# Minibinder variants against a DUF4189 domain-containing protein

Target, a DUF4189 domain-containing protein: MADFKPLRGNPAFVTLTLLFAALLVANNANAEGRCPAGQYPIGDQGVGGCAPIPGAGGSARGAEPAGQWHKTWGAIASSPSTNEAGVATGRATKEDAERVALEGCGMRAARDCRILIAYRNQCAAWVVPQSQGNGARGGVASGQDLKEAIAQAQKICVDPAGTQCKVAYSACSEPVYEAF

Starting binder: QKPFDEKVGKLLVNELKKDGDVRIFLSFKVKDEKAAKEVVKLFKELLKEHGLDEKKMKVKVMFDPKKGILVIGMSESEKSNKVFAKLVKEIRK

The predicted pose of the binder on its target:
Amino acid sequence: MADFKPLRGNPAFVTLTLLFAALLVANNANAEGRCPAGQYPIGDQGVGGCAPIPGAGGSARGAEPAGQWHKTWGAIASSPSTNEAGVATGRATKEDAERVALEGCGMRAARDCRILIAYRNQCAAWVVPQSQGNGARGGVASGQDLKEAIAQAQKICVDPAGTQCKVAYSACSEPVYEAF
Amino acid sequence: QKPFDEKVGKLLVNELKKDGDVRIFLSFKVKDEKAAKEVVKLFKELLKEHGLDEKKMKVKVMFDPKKGILVIGMSESEKSNKVFAKLVKEIRK
Repeated sequence: MADFKPLRGNPAFVTLTLLFAALLVANNANAEGRCPAGQYPIGDQGVGGCAPIPGAGGSARGAEPAGQWHKTWGAIASSPSTNEAGVATGRATKEDAERVALEGCGMRAARDCRILIAYRNQCAAWVVPQSQGNGARGGVASGQDLKEAIAQAQKICVDPAGTQCKVAYSACSEPVYEAF
Repeated sequence: QKPFDEKVGKLLVNELKKDGDVRIFLSFKVKDEKAAKEVVKLFKELLKEHGLDEKKMKVKVMFDPKKGILVIGMSESEKSNKVFAKLVKEIRK
């Protein structure tokens, strides 16, 4: 259902759908234009002039760039010695996300902050054991959504008492659209 | 900022999340299928000029003829950013 098709018959990529058949039946295409690009005919055919197409600041090719999607980065940092943490989402670069997370982690003077995970265009989760003991280990993971990220982090986490680990943090860093 | 088509925007977000990969998507408003095909043709020429392979770059092309929306996506790199910048520049001519 979310499948898009490529415009041409390249079988390795998404192709155009049957929707093109409906467009191909409409034979209202005019002959090559009697007006310069970005203009349309006014008046009777063969006698009129040309007027600008409203909103046609774009290409004579009948196309206009509209915008683009950008990746965003998140990160989680923690201090093993103090249990302080810092996080970031929505950052333009991995480096900036990591910097923001480390700064947040060190805001109360922790000196051993480290990045647990950096992730892009996805969600992340950090889960921790609810009991102490030999073999206790937290889990950090990313996934397409919060449910997947938490499930993956739970697979890594070890609670010596055998209970489910607790979600300490979860968040998403979503792609963003920038209009031109 | 919202994409000009909410349905296409949602589909693109889902695609970007599947791989966790860094891909960039460029959208166009096009008047018809001929215009869309011309944009794709120019895009493919620019890929060749920059030595980029469609399959290795995970190129994705999506077209909605009813709404007049064309979207092209590929893996982000210094070269692919240059291709998209050049494509935008050429289309605006």

All structures and binding effects here are computed by a model, not measured.

## Round 1

How does P3V/M62V compare with the starting binder, the first reference?

It ranks about the same, so the reference stays. The binder's loop residue Pro3 rests against target Trp69 and Tyr177, while Met62 only grazes the target. The pose shifts and neither valine holds a contact, suggesting that Pro3 is dispensable.

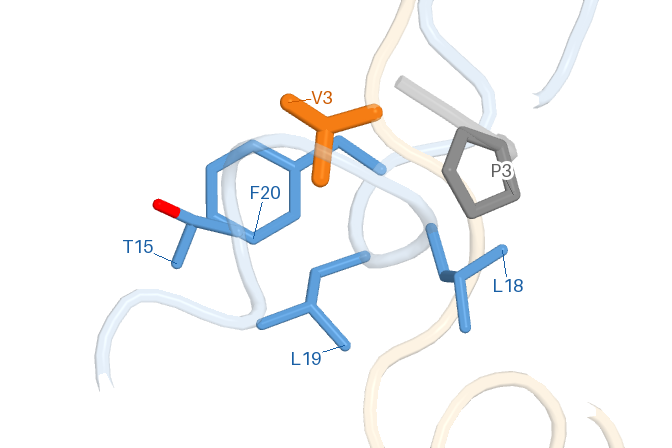
P3V, with the old binder laid onto the new pose, the old side chain gray, the new orange, and target Thr15, Leu18, Leu19 and Phe20 blue. Throughout, dashed lines are the polar contacts of just the one model drawn; a bond that most other predictions lack is treated as absent in the text.

## Round 2

What does F25R/A35E do?

It ranks far lower and is dropped. Binder Phe25, in the first strand, pairs backbones with target Trp69 and lies against it, while binder Ala35 touches target Gly62. The variant cannot be placed reliably, so a cost from putting charges at these contacts is only an inference.

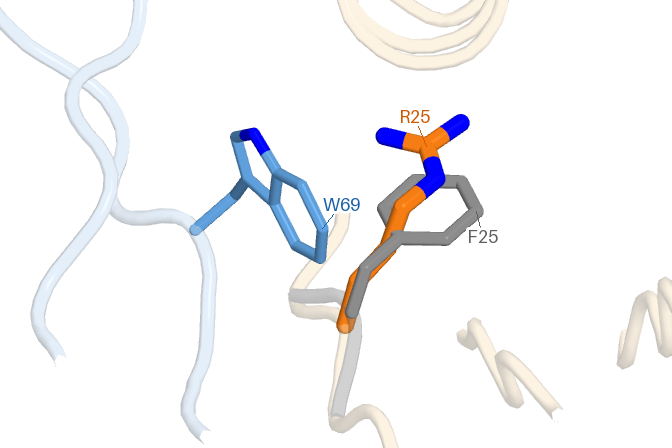
F25R near target Trp69, with the variant laid onto the earlier pose.

## Round 3

How does Q1W/D21Q fare?

The pair is predicted to be tolerated but is not kept. Binder Trp1 lacks Gln1's contact with target Tyr177, and Gln21 replaces Asp21's salt bridge to target Arg120 with a backbone hydrogen bond. That bridge seems optional.

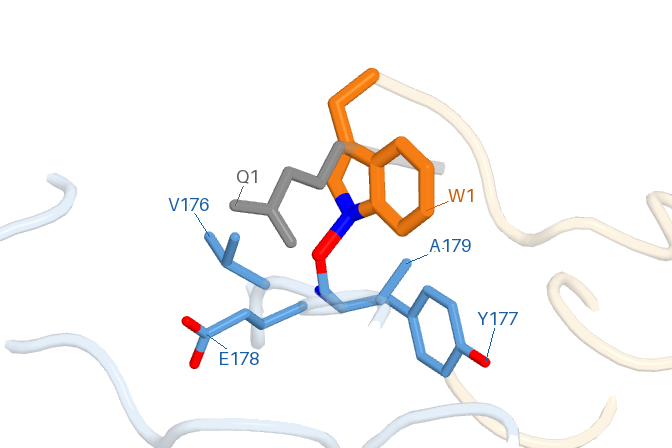
Q1W with target Val176 to Ala179, the old binder laid onto the new pose.

## Round 4

Where does L26N/F63L rank?

About level with the reference, which stands. Binder Leu26 leans on target Phe180, whereas Asn26 meets target Gln68, perhaps a fair exchange. Binder position 63 gives up only marginal contacts.

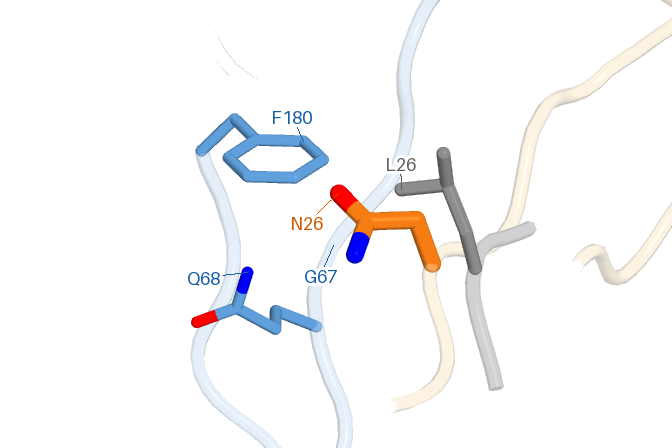
L26N with target Gly67, Gln68 and Phe180.

## Round 5

What is the effect of K18E/F25A?

The variant scores above the reference and replaces it. Binder Ala25 retains both backbone pairing and contact with target Trp69, while Glu18 loses Lys18's faint touch on target Gln144. In the shifted pose, binder Leu26 reaches target Gln68, but binder Lys17 loses its salt bridge to target Glu174. These contacts do not clearly explain the gain.

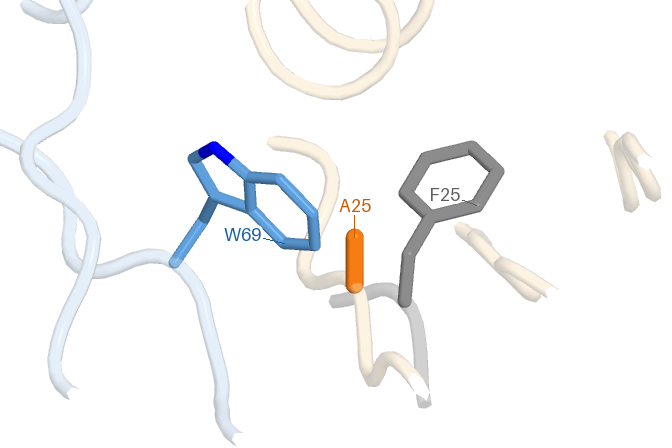
F25A beside target Trp69.

## Round 6

How does the model judge D32R/A35E?

It is predicted to diminish binding and is discarded. Binder position 32 has no stable contact either way. In the second helix, Glu35 touches target Arg61 as well as Gly62, but binder Lys31 stops resting on Gly62. Glutamate may crowd this spot, which would fit round 2, though neither round isolates it.

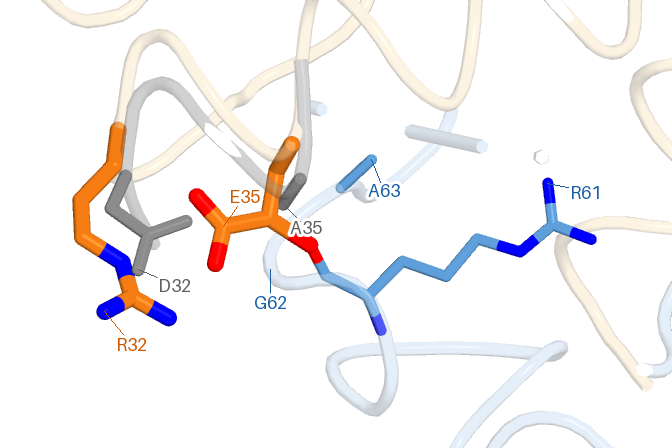
D32R/A35E with target Arg61, Gly62 and Ala63, the old binder laid onto the new pose.

## Round 7

What happens with E76G/V88F?

This variant is less likely to bind, by the model, and the reference holds. Binder Gly76 cannot form Glu76's salt bridge to target Lys71. Binder Phe88 meets target Pro65 and Phe180 as Val88 does, so its bulk finds no new partner. Either the missing charge or the larger side chain could be responsible.

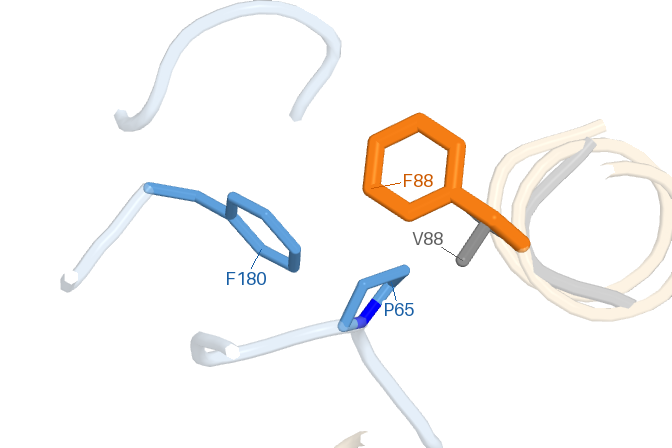
V88F with target Pro65 and Phe180, the old binder laid onto the new pose.

## Round 8

How does E18K/R23E compare?

It ranks higher and becomes the reference. Binder Arg23 only brushes target Asn121. Glu23 forms salt bridges with target Lys71 and Arg120, pairs backbones with Lys71, and hydrogen-bonds to Asn121 through its own backbone. An acid plausibly suits these two basic neighbours better than arginine does. The restored binder Lys18 also contacts target Gln144, so the credit cannot be divided.

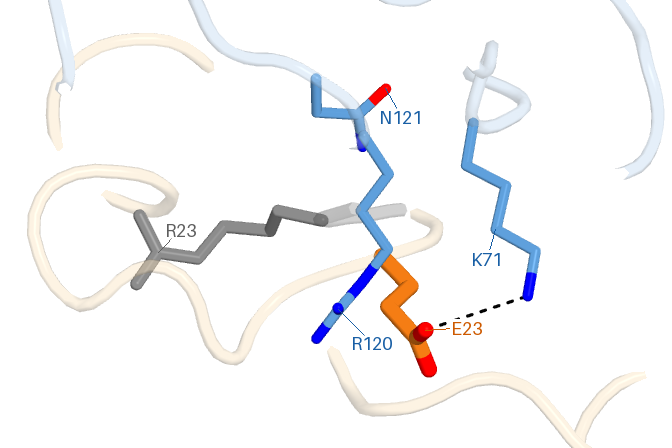
R23E with target Lys71, Arg120 and Asn121.

## Round 9

What follows from K18F/E23Q?

The pair is predicted to be damaging and is set aside. Binder Gln23 hydrogen-bonds to target Lys71 but lacks Glu23's salt bridges. As the pose moves, binder position 18 leaves target Gln144 for Trp69, His70, Lys71 and Pro175. These new contacts apparently cannot offset the lost charge pairing.

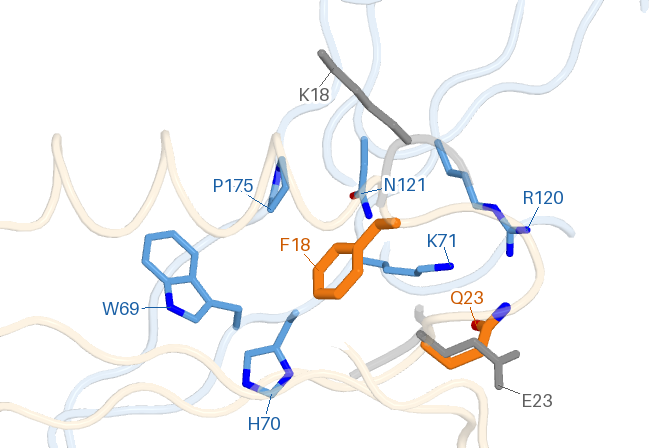
K18F/E23Q with target Trp69, Lys71, Arg120 and Pro175, the old binder laid onto the new pose.

## Round 10

Where does E6F/K44G land?

It scores below the reference, which stays. Binder Glu6 lies against target Tyr177, but Phe6 finds no lasting partner. Binder position 44 has no stable contact before or after, although glycine could destabilize its helix.

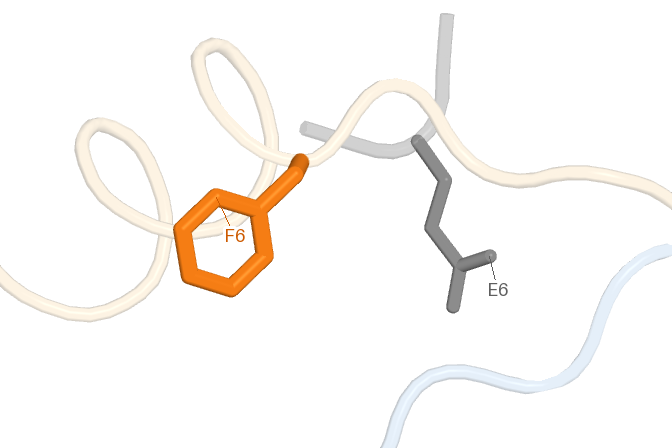
E6F, with the old binder laid onto the new pose and no target residue close enough to draw.

## Round 11

What does the model make of E15Y/K37V?

It ranks lower and is not kept. Binder position 15 remains without a partner, while Val37 gains a contact with target Leu7 that Lys37 lacks. Other contacts also appear as the pose shifts, leaving the decline unexplained.

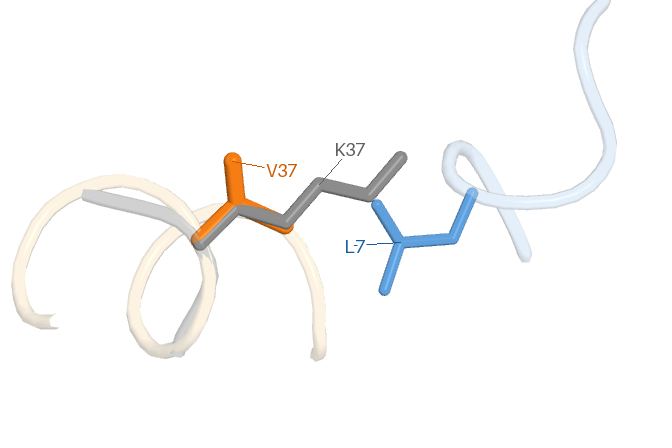
K37V with target Leu7, the old binder laid onto the new pose.

## Round 12

How does A25F/V61A fare?

It is predicted to boost binding greatly and becomes the reference. Binder Phe25 keeps Ala25's interactions with target Trp69 and also reaches Pro175, a nonpolar surface suited to a ring. Binder Lys10 takes over the salt bridge to target Glu174 from binder Lys17.

Neither Val61 nor Ala61 of the binder holds a target contact, but that edit might alter how the fold settles. Since round 5 improves with the opposite edit at position 25, the ring's value may depend on its surroundings.

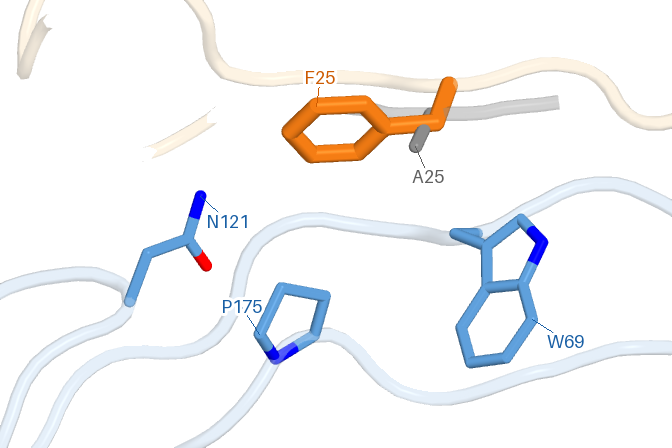
A25F with target Trp69, Asn121 and Pro175.

## Round 13

What is the effect of L11E/I91V?

Predicted binding hardly changes, and the reference remains. Binder Val91 covers target Ala63 and Pro65 as Ile91 does, so a smaller branched side chain seems sufficient. Binder Glu11 loses only Leu11's glancing contact with target Leu7.

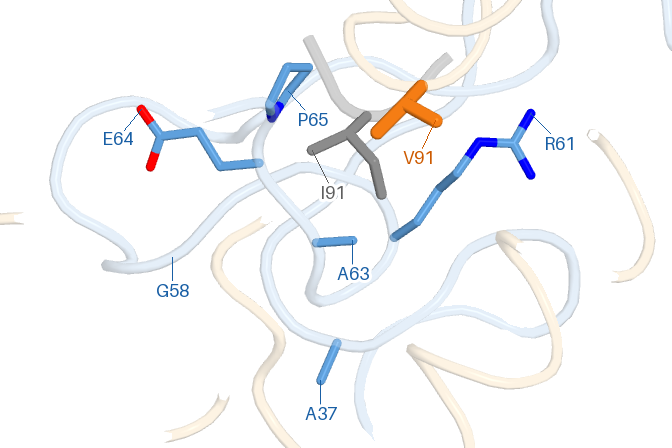
I91V with target residues including Ala63, Glu64 and Pro65.

## Round 14

Where does K41Q/F84Y rank?

It roughly ties with the reference and is not adopted. Binder position 41 has no stable contact either way, and Tyr84 skims target Gln68 just as Phe84 does. Both positions appear peripheral.

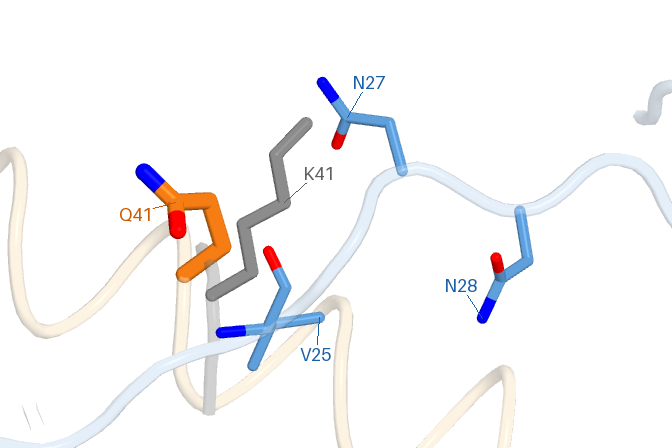
K41Q with target Val25, Asn27 and Asn28.

## Round 15

What happens with E6F/D64I?

By the model, the variant is far less likely to bind, and it is dropped. Binder Glu6 now contacts target Trp69 and Tyr177, while binder Asp64 has no regular partner. No reliable pose emerges to explain the fall. E6F also features in round 10's decline, but is never tested alone.

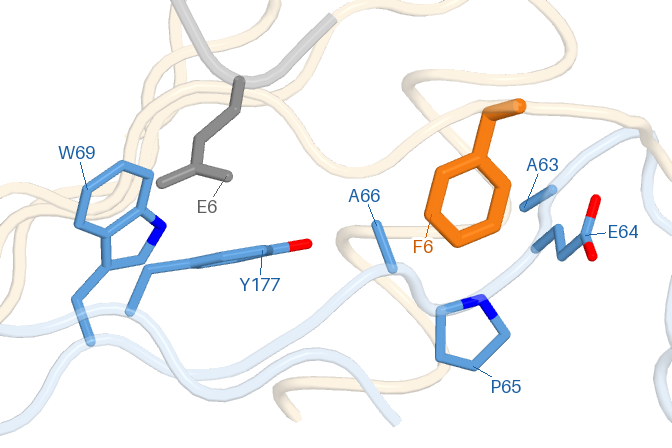
E6F with target Ala63 to Ala66, Trp69 and Tyr177, the variant laid onto the earlier pose.

## Round 16

How does V13L/R92K compare?

It scores below the reference and is discarded. Binder Leu13 still touches target Trp69 and Pro175, and binder Lys92 still touches target Pro65. However, binder Phe25 loses target Pro175, and binder Lys17 loses a hydrogen bond to target Gln144. The larger leucine may displace its neighbours, though R92K could contribute.

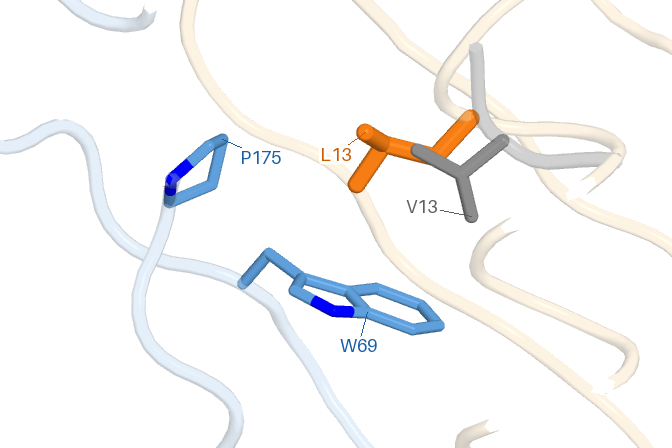
V13L with target Trp69 and Pro175.

## Round 17

What does L11Y/V40I do?

It is predicted to be tolerated, leaving the reference unchanged. Binder Tyr11 loses Leu11's light touch on target Leu7. Binder Ile40, unlike Val40, reaches target Ala2 and Phe4, with no evident benefit.

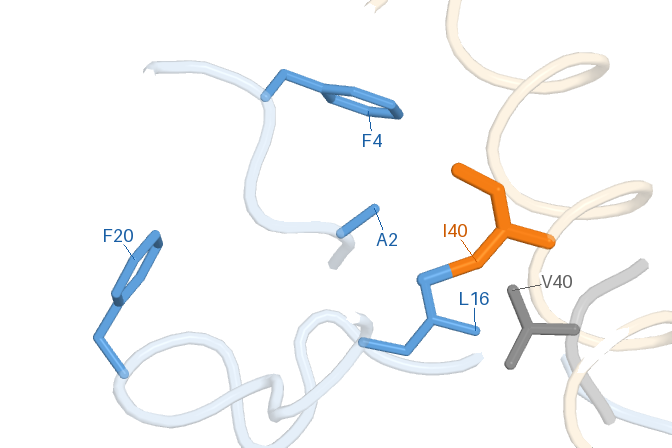
V40I with target Ala2, Phe4, Leu16 and Phe20.

## What this target wants

The best design comes from round 12 and ranks far higher than the start, with a confidently predicted interface. Because positions 18 and 25 return to their starting residues, its net edits are R23E/V61A.

Final binder: QKPFDEKVGKLLVNELKKDGDVEIFLSFKVKDEKAAKEVVKLFKELLKEHGLDEKKMKVKAMFDPKKGILVIGMSESEKSNKVFAKLVKEIRK

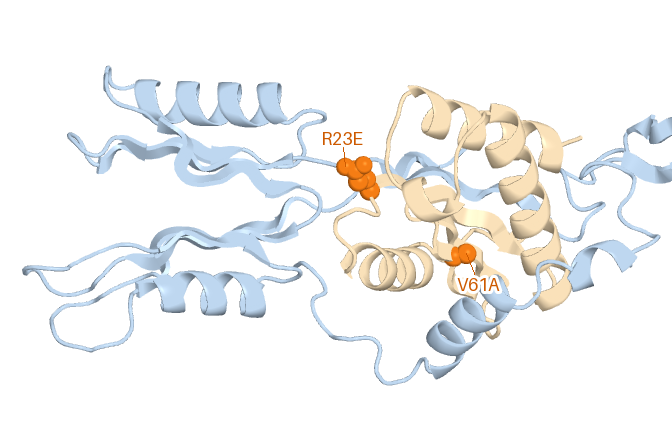
The final complex, with the target pale blue, the binder pale orange and the side chains changed by R23E/V61A as orange spheres.

The predictions favor a binder whose first strand and following loop pair backbones with the target between Gly62 and Trp69, through binder positions 25, 27, 29 and 31. Nonpolar side chains flank this pairing. Binder Val13 and Phe25 cover target Trp69 and Pro175, although alanine also serves at 25 in some backgrounds. Binder Val88 and either isoleucine or valine at 91 cover the patch around target Pro65.

The favored charges complement the target's: binder Glu23 faces target Lys71 and Arg120, binder Glu76 also faces Lys71, and binder Lys10 faces target Glu174.

With the caution that every edit is tested in a pair, the predictions argue against arginine at binder position 25, glutamate at 35, phenylalanine at 6, extra bulk at 13 or 88, and loss of the acid at 23 or 76.